The starting design was a nanobody modelled against a sigma-70 family RNA polymerase sigma factor from Streptomyces.

Target sequence, possibly a single domain: MTADPIAPLSEAAKRVAERLVFGDTDGAIAAHLYLSVHGVRSQLQAARRHVGCPPGASRAVLVHSLLIARHVDPPVCRRPAPHLDENEQRLLLALTRHSRNATIGAAIGVSPRDVRAEIDSLLAKTCADNTAHLLGLAHVWELLEDTASASAPSAAGPA

Starting nanobody: QVQLQESGGGLVQPGGSLRLSCAASGSINSLSSVGWYRQAPGKQREPVAISIGDVITYYAEPVKGRFTISRDNAQNKVYLQMNSLKPEDTAVYYCWLRPYFEPDSSWGQGTQVTVSS

Folding the sequences together gives this model.
């Protein structure tokens, strides 16, 4: 019974997983750690199995899962947290759970074709390289703490 | 600081079902980790079902397919549906909560589940 997601990752898997919060590609991780790309992919698959990621989960979902299970630390960032509006916050939350434009779009109330533009805008605002890096930064800035199921706004937002 | 109170335990025959509930005194949100552990007499406390945020769900092998963890974050409640109960499921069941940015977990006082003819 070694697949407990609270139990620590192996040291090999942890070394590779730690790079994900910076948004590194498999090739960049391999170069950084002096590993083969196949070795990196093998360790990432082990990490996915360890935390129980669904098949086809994005790197962003994997990064979020690793961080909330406390297997890796958030990236180092000295920039102050940006202010996110309600729609940007909703998109950030959707990226923790959804991997495909169709499901992300459904979660935030936009068509799948518009999802990429929304993501690109958020990446630009946060200066994140990709959604995996964005989720790492979201943990640094504690931007996900306000996703609680607090009461819905009682008054509809005025225009 | 969050206080947890379990309910729903009791005596049930093999093959029966129980639904455990856990009420939290503080907020549970989509980033909170929640779970159920159990401790049988003379054994160590062991995980049964864990929800890490609301993206990862873990079940111990002996309970897979029979137990289901769920949560109602709006009501600050966590549940464990236990079906097809067996005598080896007899234990005290503890609710567990780890808020997103809290280093320490909170534990309930436990509720007894006894599966016996």
């Amino acid at each position: 019974m070694t697949a407990d997601p609270i139990a620590p990752l192996s040291e090999a898997a942890k070394r590779v997983a730690e790079r994900l919060v910076f948004g590194d590609t498999d090739g960049a991780i391999a170069a950084h750690l002096y590993l083969s790309v196949h070795g990196v992919r093998s360790q990432l698959q082990a990490a996915r199995r360890h935390v129980g990621c669904p098949p086809g989960a994005s790197r962003a979902v994997l990064v979020h899962s690793l961080l909330i299970a406390r297997h890796v630390d958030p990236p180092v960032c000295r920039r102050p947290a940006p202010h996110l509006d309600e729609n940007e916050q909703r998109l950030l939350l959707a990226l923790t759970r959804h991997s495909r434009n169709a499901t992300i779009g459904a979660a935030i109330g936009v068509s799948p074709r518009d999802v990429r533009a929304e993501i690109d805008s958020l990446l630009a605002k946060t200066c994140a390289d990709n959604t995996a890096h964005l989720l790492g930064l979201a943990h640094v800035w504690e931007l996900l703490e306000d996703t609680a199921s607090a009461s819905a706004p009682s008054a509809a937002g005025p225009a | 600081q969050v206080q947890l109170q379990e309910s729903g335990g009791g005596l049930v025959q093999p093959g029966g079902s129980l639904r455990l509930s856990c009420a939290a005194s503080g907020s549970i949100n989509s980033l909170s980790s929640v779970g159920w552990y159990r401790q049988a007499p003379g054994k160590q406390r062991e995980p049964v079902a864990i929800s890490i945020g609301d993206v990862i769900t873990y079940y111990a092998e002996p309970v897979k397919g029979r137990f289901t963890i769920s949560r109602d974050n709006a009501q600050n409640k966590v549940y464990l549906q236990m079906n097809s109960l067996k005598p080896e499921d007899t234990a005290v069941y503890y609710c567990w909560l780890r808020p997103y940015f809290e280093p320490d977990s909170s534990w309930g006082q436990g509720t007894q589940v006894t599966v016996s003819s």

The nanobody used all three binding loops. In CDR1, Leu31 rested on target Leu144 and Glu145. In CDR2, Ile52 covered a nonpolar patch formed by target Pro5, Ile6, Ile68 and Ala69. The CDR3 backbone hydrogen-bonded to target Arg70, and that loop's Tyr100 to target His139. All structures were predicted, and the binding outcomes were computed from them rather than measured.

## Step 1: L31Y

With L31Y in CDR1, computed binding went down. Tyrosine kept leucine's contacts with target Leu144 and Glu145, reached Ile68 and hydrogen-bonded to the Leu144 backbone. These gains did not explain the decline.

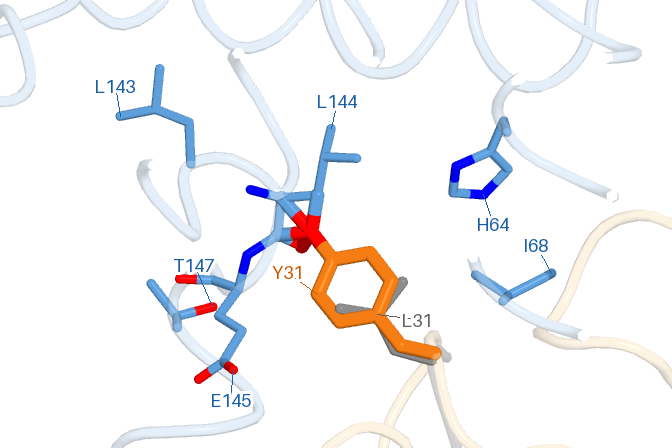
L31Y, with the old side chain gray, the new one orange, and target residues including Ile68, Leu144 and Glu145 blue. These views use one predicted model apiece and draw its polar contacts as dashes; a bond that most other predictions lack is treated as absent in the text.

## Step 2: F101R

The CDR3 replacement F101R raised computed binding. Phenylalanine had lain against target Glu145, whereas arginine formed a salt bridge with target Glu142 and a hydrogen bond to the His139 backbone. A positive side chain probably suited this acidic surface better than a nonpolar ring. The variant became the parent sequence, the basis for further replacements.

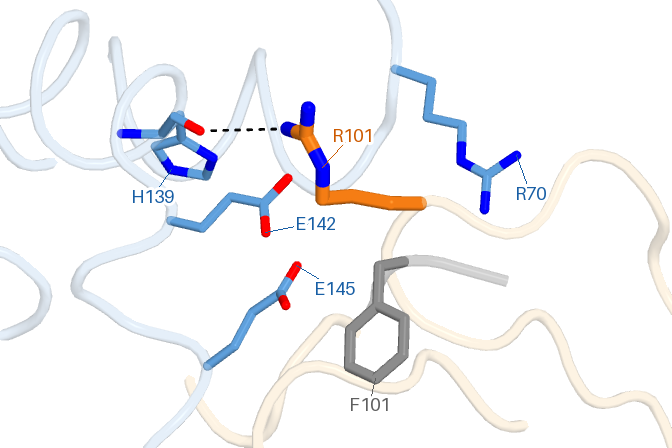
F101R beside target His139, Glu142 and Glu145.

## Step 3: V55H and E102Y

Computed binding fell when V55H was paired with E102Y. In CDR2, residue 55 exchanged packing against target His64 for a hydrogen bond to Ser65, which binder Ile56 stopped touching. In CDR3, Tyr102 retained the backbone bond to target Arg70. Disturbed CDR2 packing was a possible cause, although neither replacement was tested alone.

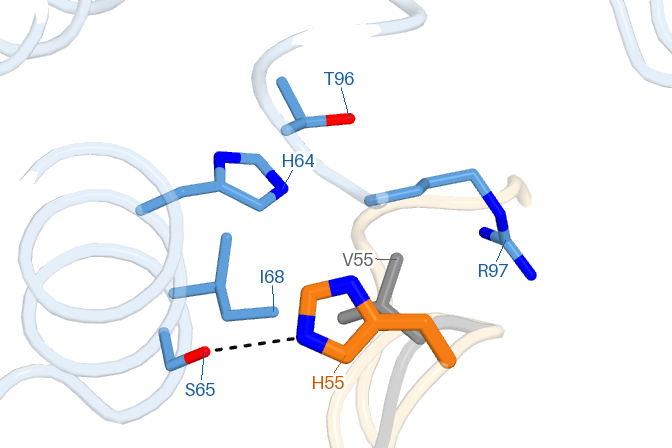
V55H near target His64, Ser65 and Arg97.

## Step 4: L31T and R101D

Together, L31T and R101D sent computed binding sharply down. No reliable complex was predicted, leaving the new contacts unknown. Threonine may have covered target Leu144 less well than leucine, and aspartate may have repelled target Glu142, the former salt-bridge partner.

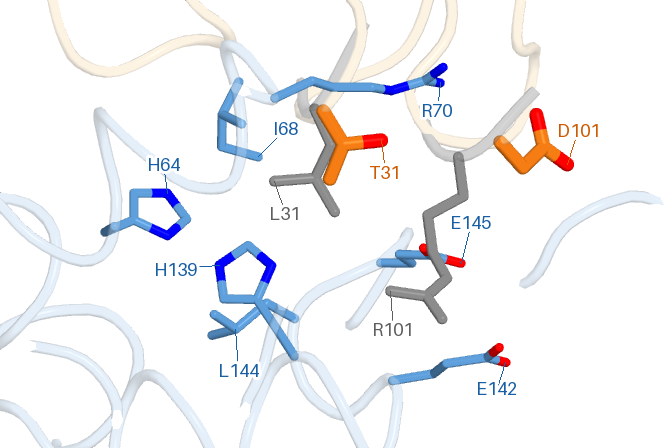
L31T and R101D with target Glu142, Leu144 and Glu145.

## Step 5: G53L

G53L alone caused a steep drop in computed binding. This CDR2 glycine had only grazed target Ile68, and the variant could not be placed with confidence. The loop may have needed glycine's small size or its unusual backbone freedom.

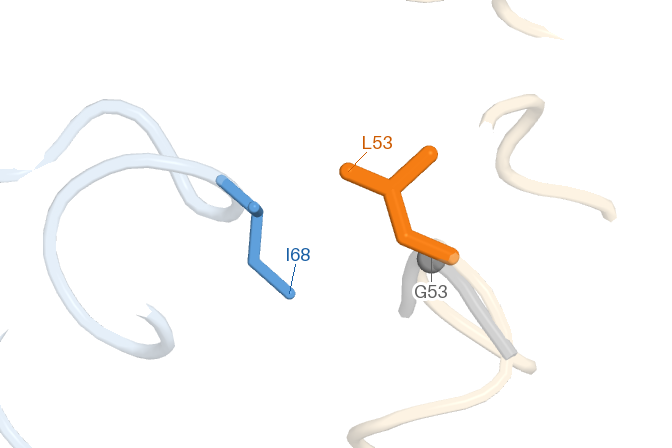
G53L next to target Ile68.

## Step 6: I56Q and P99L

Computed binding went up with I56Q and P99L. In CDR2, isoleucine had contacted target Val51 and Ser65; glutamine met Cys53 and hydrogen-bonded to Ser65. In CDR3, Leu99 preserved the backbone bond to target Arg70, and Pro103 gained one. Binder Tyr58 also formed a bond to the backbone of target Ala3. The benefit could not be assigned to either replacement, and both entered the parent sequence.

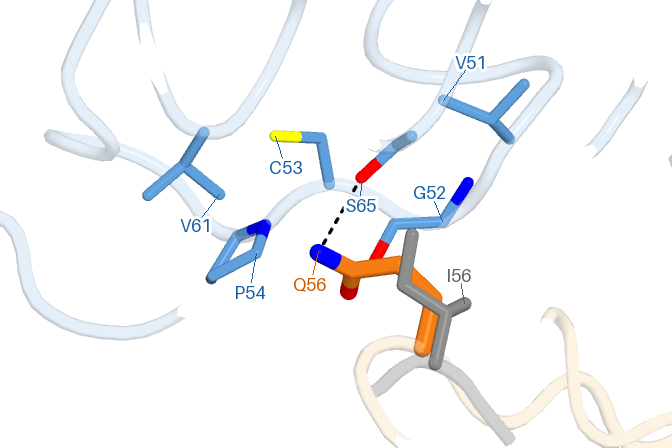
I56Q among target Val51, Cys53 and Ser65.

## Step 7: Y100Q

Y100Q lowered computed binding. Glutamine maintained the CDR3 backbone bond to target Arg70 but lost tyrosine's packing against target Ile68, His139 and Glu145, along with its hydrogen bond to His139. The broad ring and its hydroxyl apparently provided a fit that a flexible amide could not.

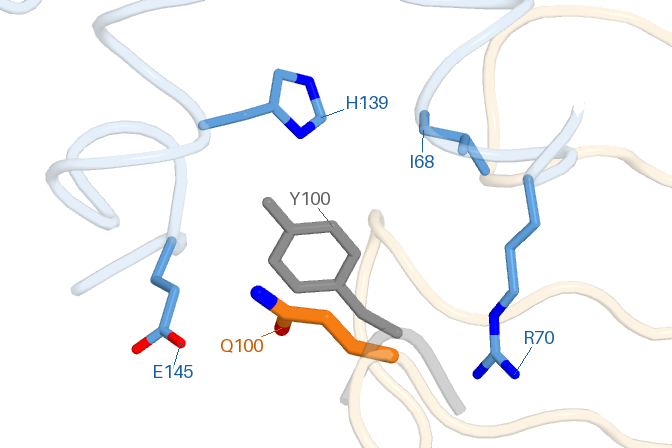
Y100Q with target Ile68, Arg70, His139 and Glu145.

## Step 8: E102D

After E102D, computed binding was essentially unchanged, and the parent sequence kept glutamate. Both acids bonded to target Arg70 through their backbone, which probably explained why shortening the side chain mattered little.

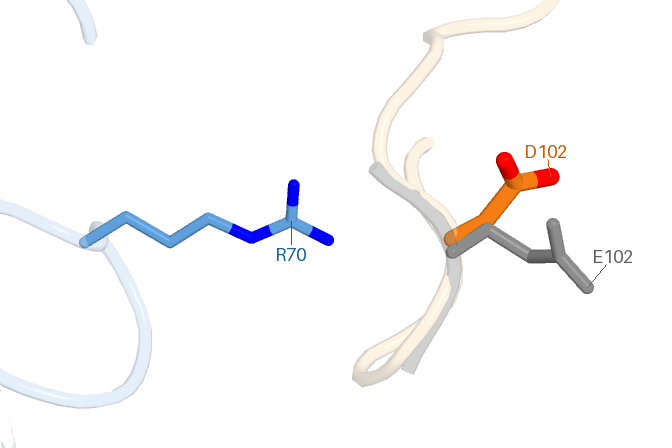
E102D beside target Arg70.

## Step 9: L31P and I52Y

Combining L31P with I52Y drove computed binding far down. Leu31 had touched target Ile68, Leu144 and Glu145, and binder Ile52 had occupied the nonpolar patch, but the variant had no dependable pose. Proline might have distorted CDR1, or tyrosine might have crowded the patch.

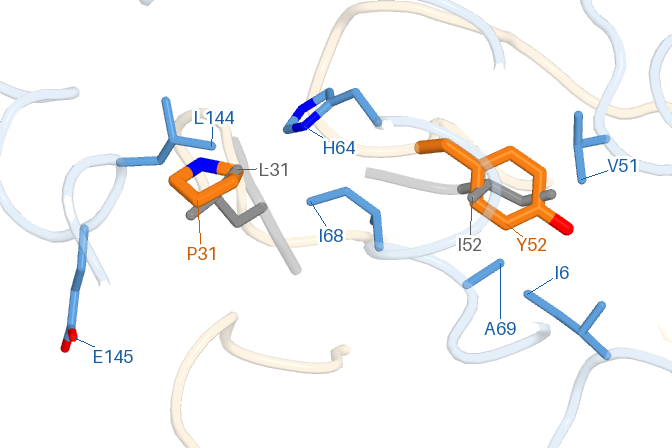
L31P and I52Y with target Ile6, Ile68, Ala69 and Leu144.

## Step 10: V55W and E102W

A large fall in computed binding followed V55W and E102W. Residue 55 moved from target His64 to Arg97, while binder Trp102 still bonded to target Arg70 through its backbone. Either tryptophan may have been too bulky, though the contacts did not account for so large a loss.

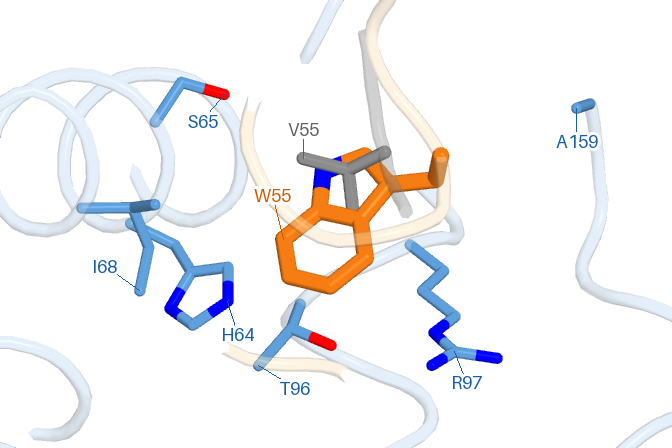
V55W near target His64, Thr96 and Arg97.

## Step 11: N29S and V55I

Computed binding declined with N29S and V55I. CDR1 residue 29 made no stable target contact in either form. Isoleucine kept valine's contact with target His64 and added Ser65 and Arg97, so wider contact did not by itself make a better design.

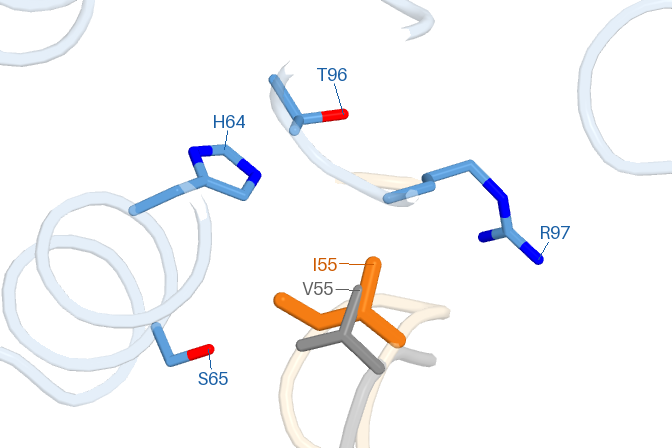
V55I alongside target His64, Ser65 and Arg97.

## Step 12: I52W and R98K

I52W and R98K greatly reduced computed binding. Tryptophan gained target Ile6 but lost Val51 and Ile68. Lysine stayed near the like-charged target Arg70 without arginine's hydrogen bond to the Ala69 backbone. Binder Gln56 and Leu99 also lost their hydrogen bonds, suggesting that the pair unsettled both CDR2 and CDR3.

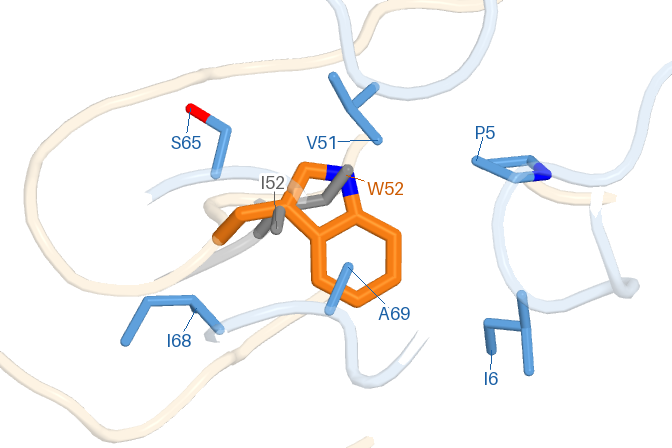
I52W with target Pro5, Ile6, Val51 and Ile68.

## Step 13: Q56R and E102Y

With Q56R and E102Y, computed binding went down. Arginine remained against target Cys53 but lacked glutamine's hydrogen bond to Ser65, while residue 102 held its backbone bond to target Arg70. The missing bond may have mattered, as may the tyrosine shared with step 3.

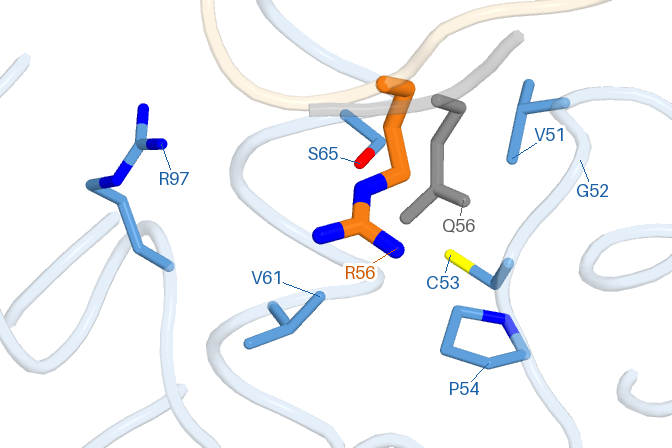
Q56R near target Cys53 and Ser65.

## Step 14: S33A and Q56I

Computed binding rose with S33A and Q56I. In CDR1, serine had brushed target Ile68, and alanine made no lasting contact. The restored Ile56 traded glutamine's hydrogen bond for packing against target Pro5, Val51, Ser65 and Ile68, and binder Ile52 regained target Ile6. Isoleucine plausibly suited this largely nonpolar surface, although alanine could have helped indirectly. Both passed into the parent sequence.

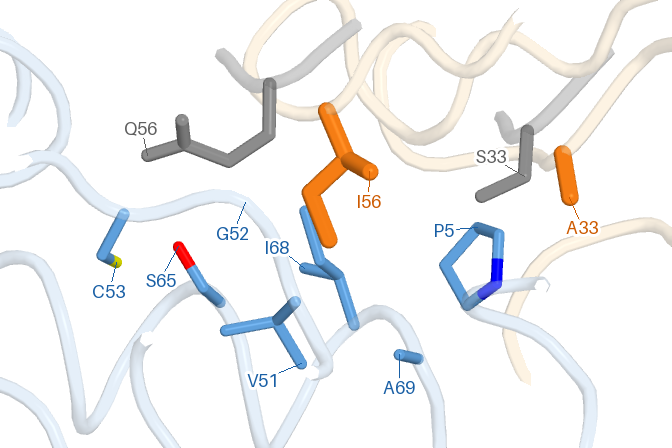
Q56I and S33A with target Pro5, Val51, Ser65 and Ile68.

## Step 15: N29H and L31I

N29H and L31I brought computed binding down steeply. The nanobody shifted, residue 31 left target Leu144 and Glu145, and both new side chains merely skimmed the region around target Ser149. Binder Tyr100 lost its packing against target His139, and binder Arg101 its salt bridge to target Glu145. Isoleucine's branching near the backbone may have fitted poorly, but its effect was not separated from histidine's.

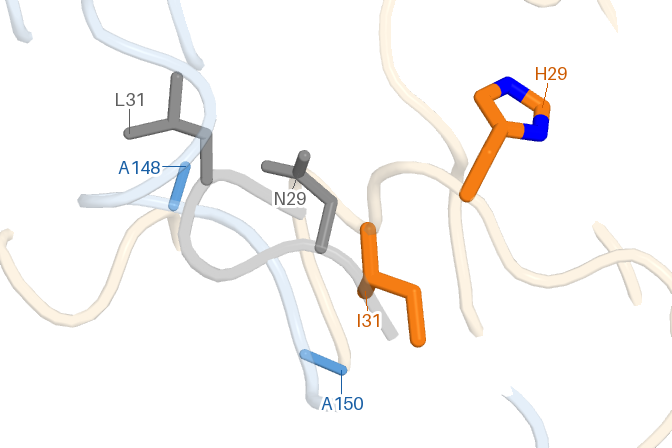
L31I and N29H near target Ala148 and Ala150, with the old binder laid onto the new pose.

## Step 16: N29S and E102G

Computed binding held about level with N29S and E102G, and neither was carried forward. Residue 29 gave up only faint contact with target Glu145 and Asp146. Even glycine sustained the backbone bond to target Arg70, suggesting that the glutamate side chain was dispensable. Tolerance of N29S here also pointed to V55I as the likelier liability in step 11.

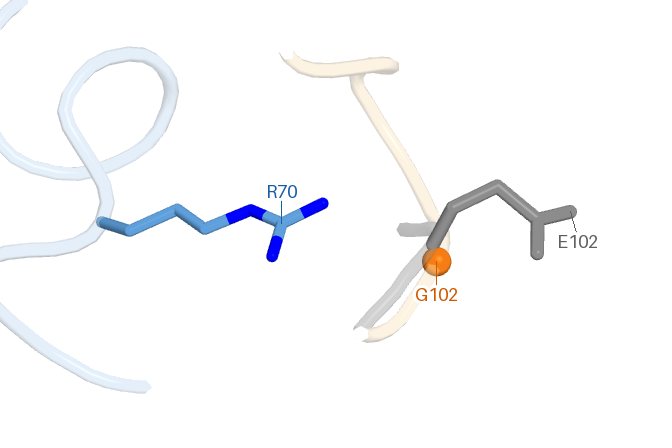
E102G beside target Arg70.

## Step 17: S30T and G53R

Computed binding dropped heavily after S30T and G53R, and no trustworthy pose emerged. Binder Ser30 had hydrogen-bonded to target Asp146, while binder Gly53 had scarcely met target Ile68. Losing glycine was a plausible cause, as in step 5, though threonine may have contributed.

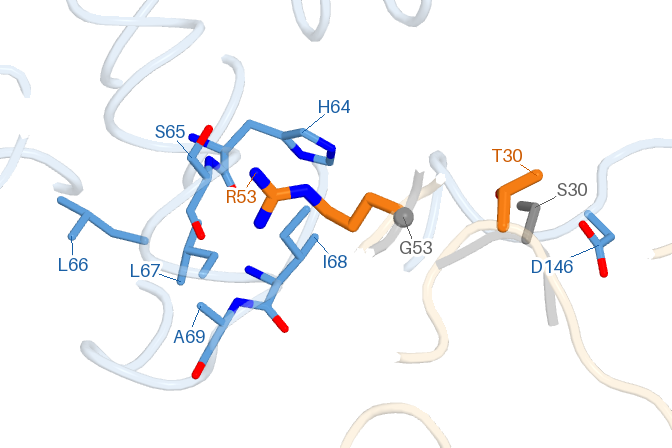
G53R and S30T near target Ile68 and Asp146, with the variant laid onto the earlier design's pose.

## The final design

The best design came from step 14. It carried S33A, P99L and F101R, and its computed binding was far above that of the starting nanobody.

Final sequence: QVQLQESGGGLVQPGGSLRLSCAASGSINSLSAVGWYRQAPGKQREPVAISIGDVITYYAEPVKGRFTISRDNAQNKVYLQMNSLKPEDTAVYYCWLRLYREPDSSWGQGTQVTVSS

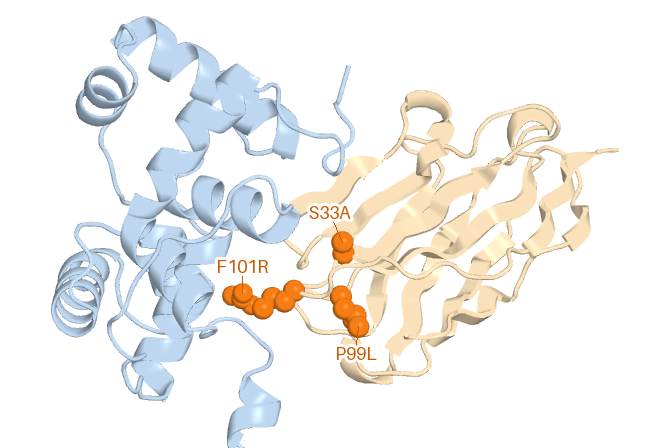
The final complex, with the target pale blue, the binder pale orange and side chains differing from the start as orange spheres.

The predictions favored a binder with a positive Arg101 facing target Glu142 and Glu145, and an aromatic, hydrogen-bonding Tyr100 against target His139. Single replacements supported both preferences, as well as glycine at binder position 53. Paired replacements suggested, less firmly, aliphatic side chains of moderate size: Leu31 on target Leu144, and binder Ile52, Val55 and Ile56 around target Ile68. Binder Ile50, Tyr58 and Trp96 covered the target's N-terminal segment but were never varied.

Target Arg70 was held largely by the CDR3 backbone, and binder position 102 tolerated aspartate or glycine. The predictions disfavored variants containing aromatic residues at binder positions 31, 52, 55 or 102, a large side chain at 53, or a negative charge at 101, although most of these were tested only in pairs.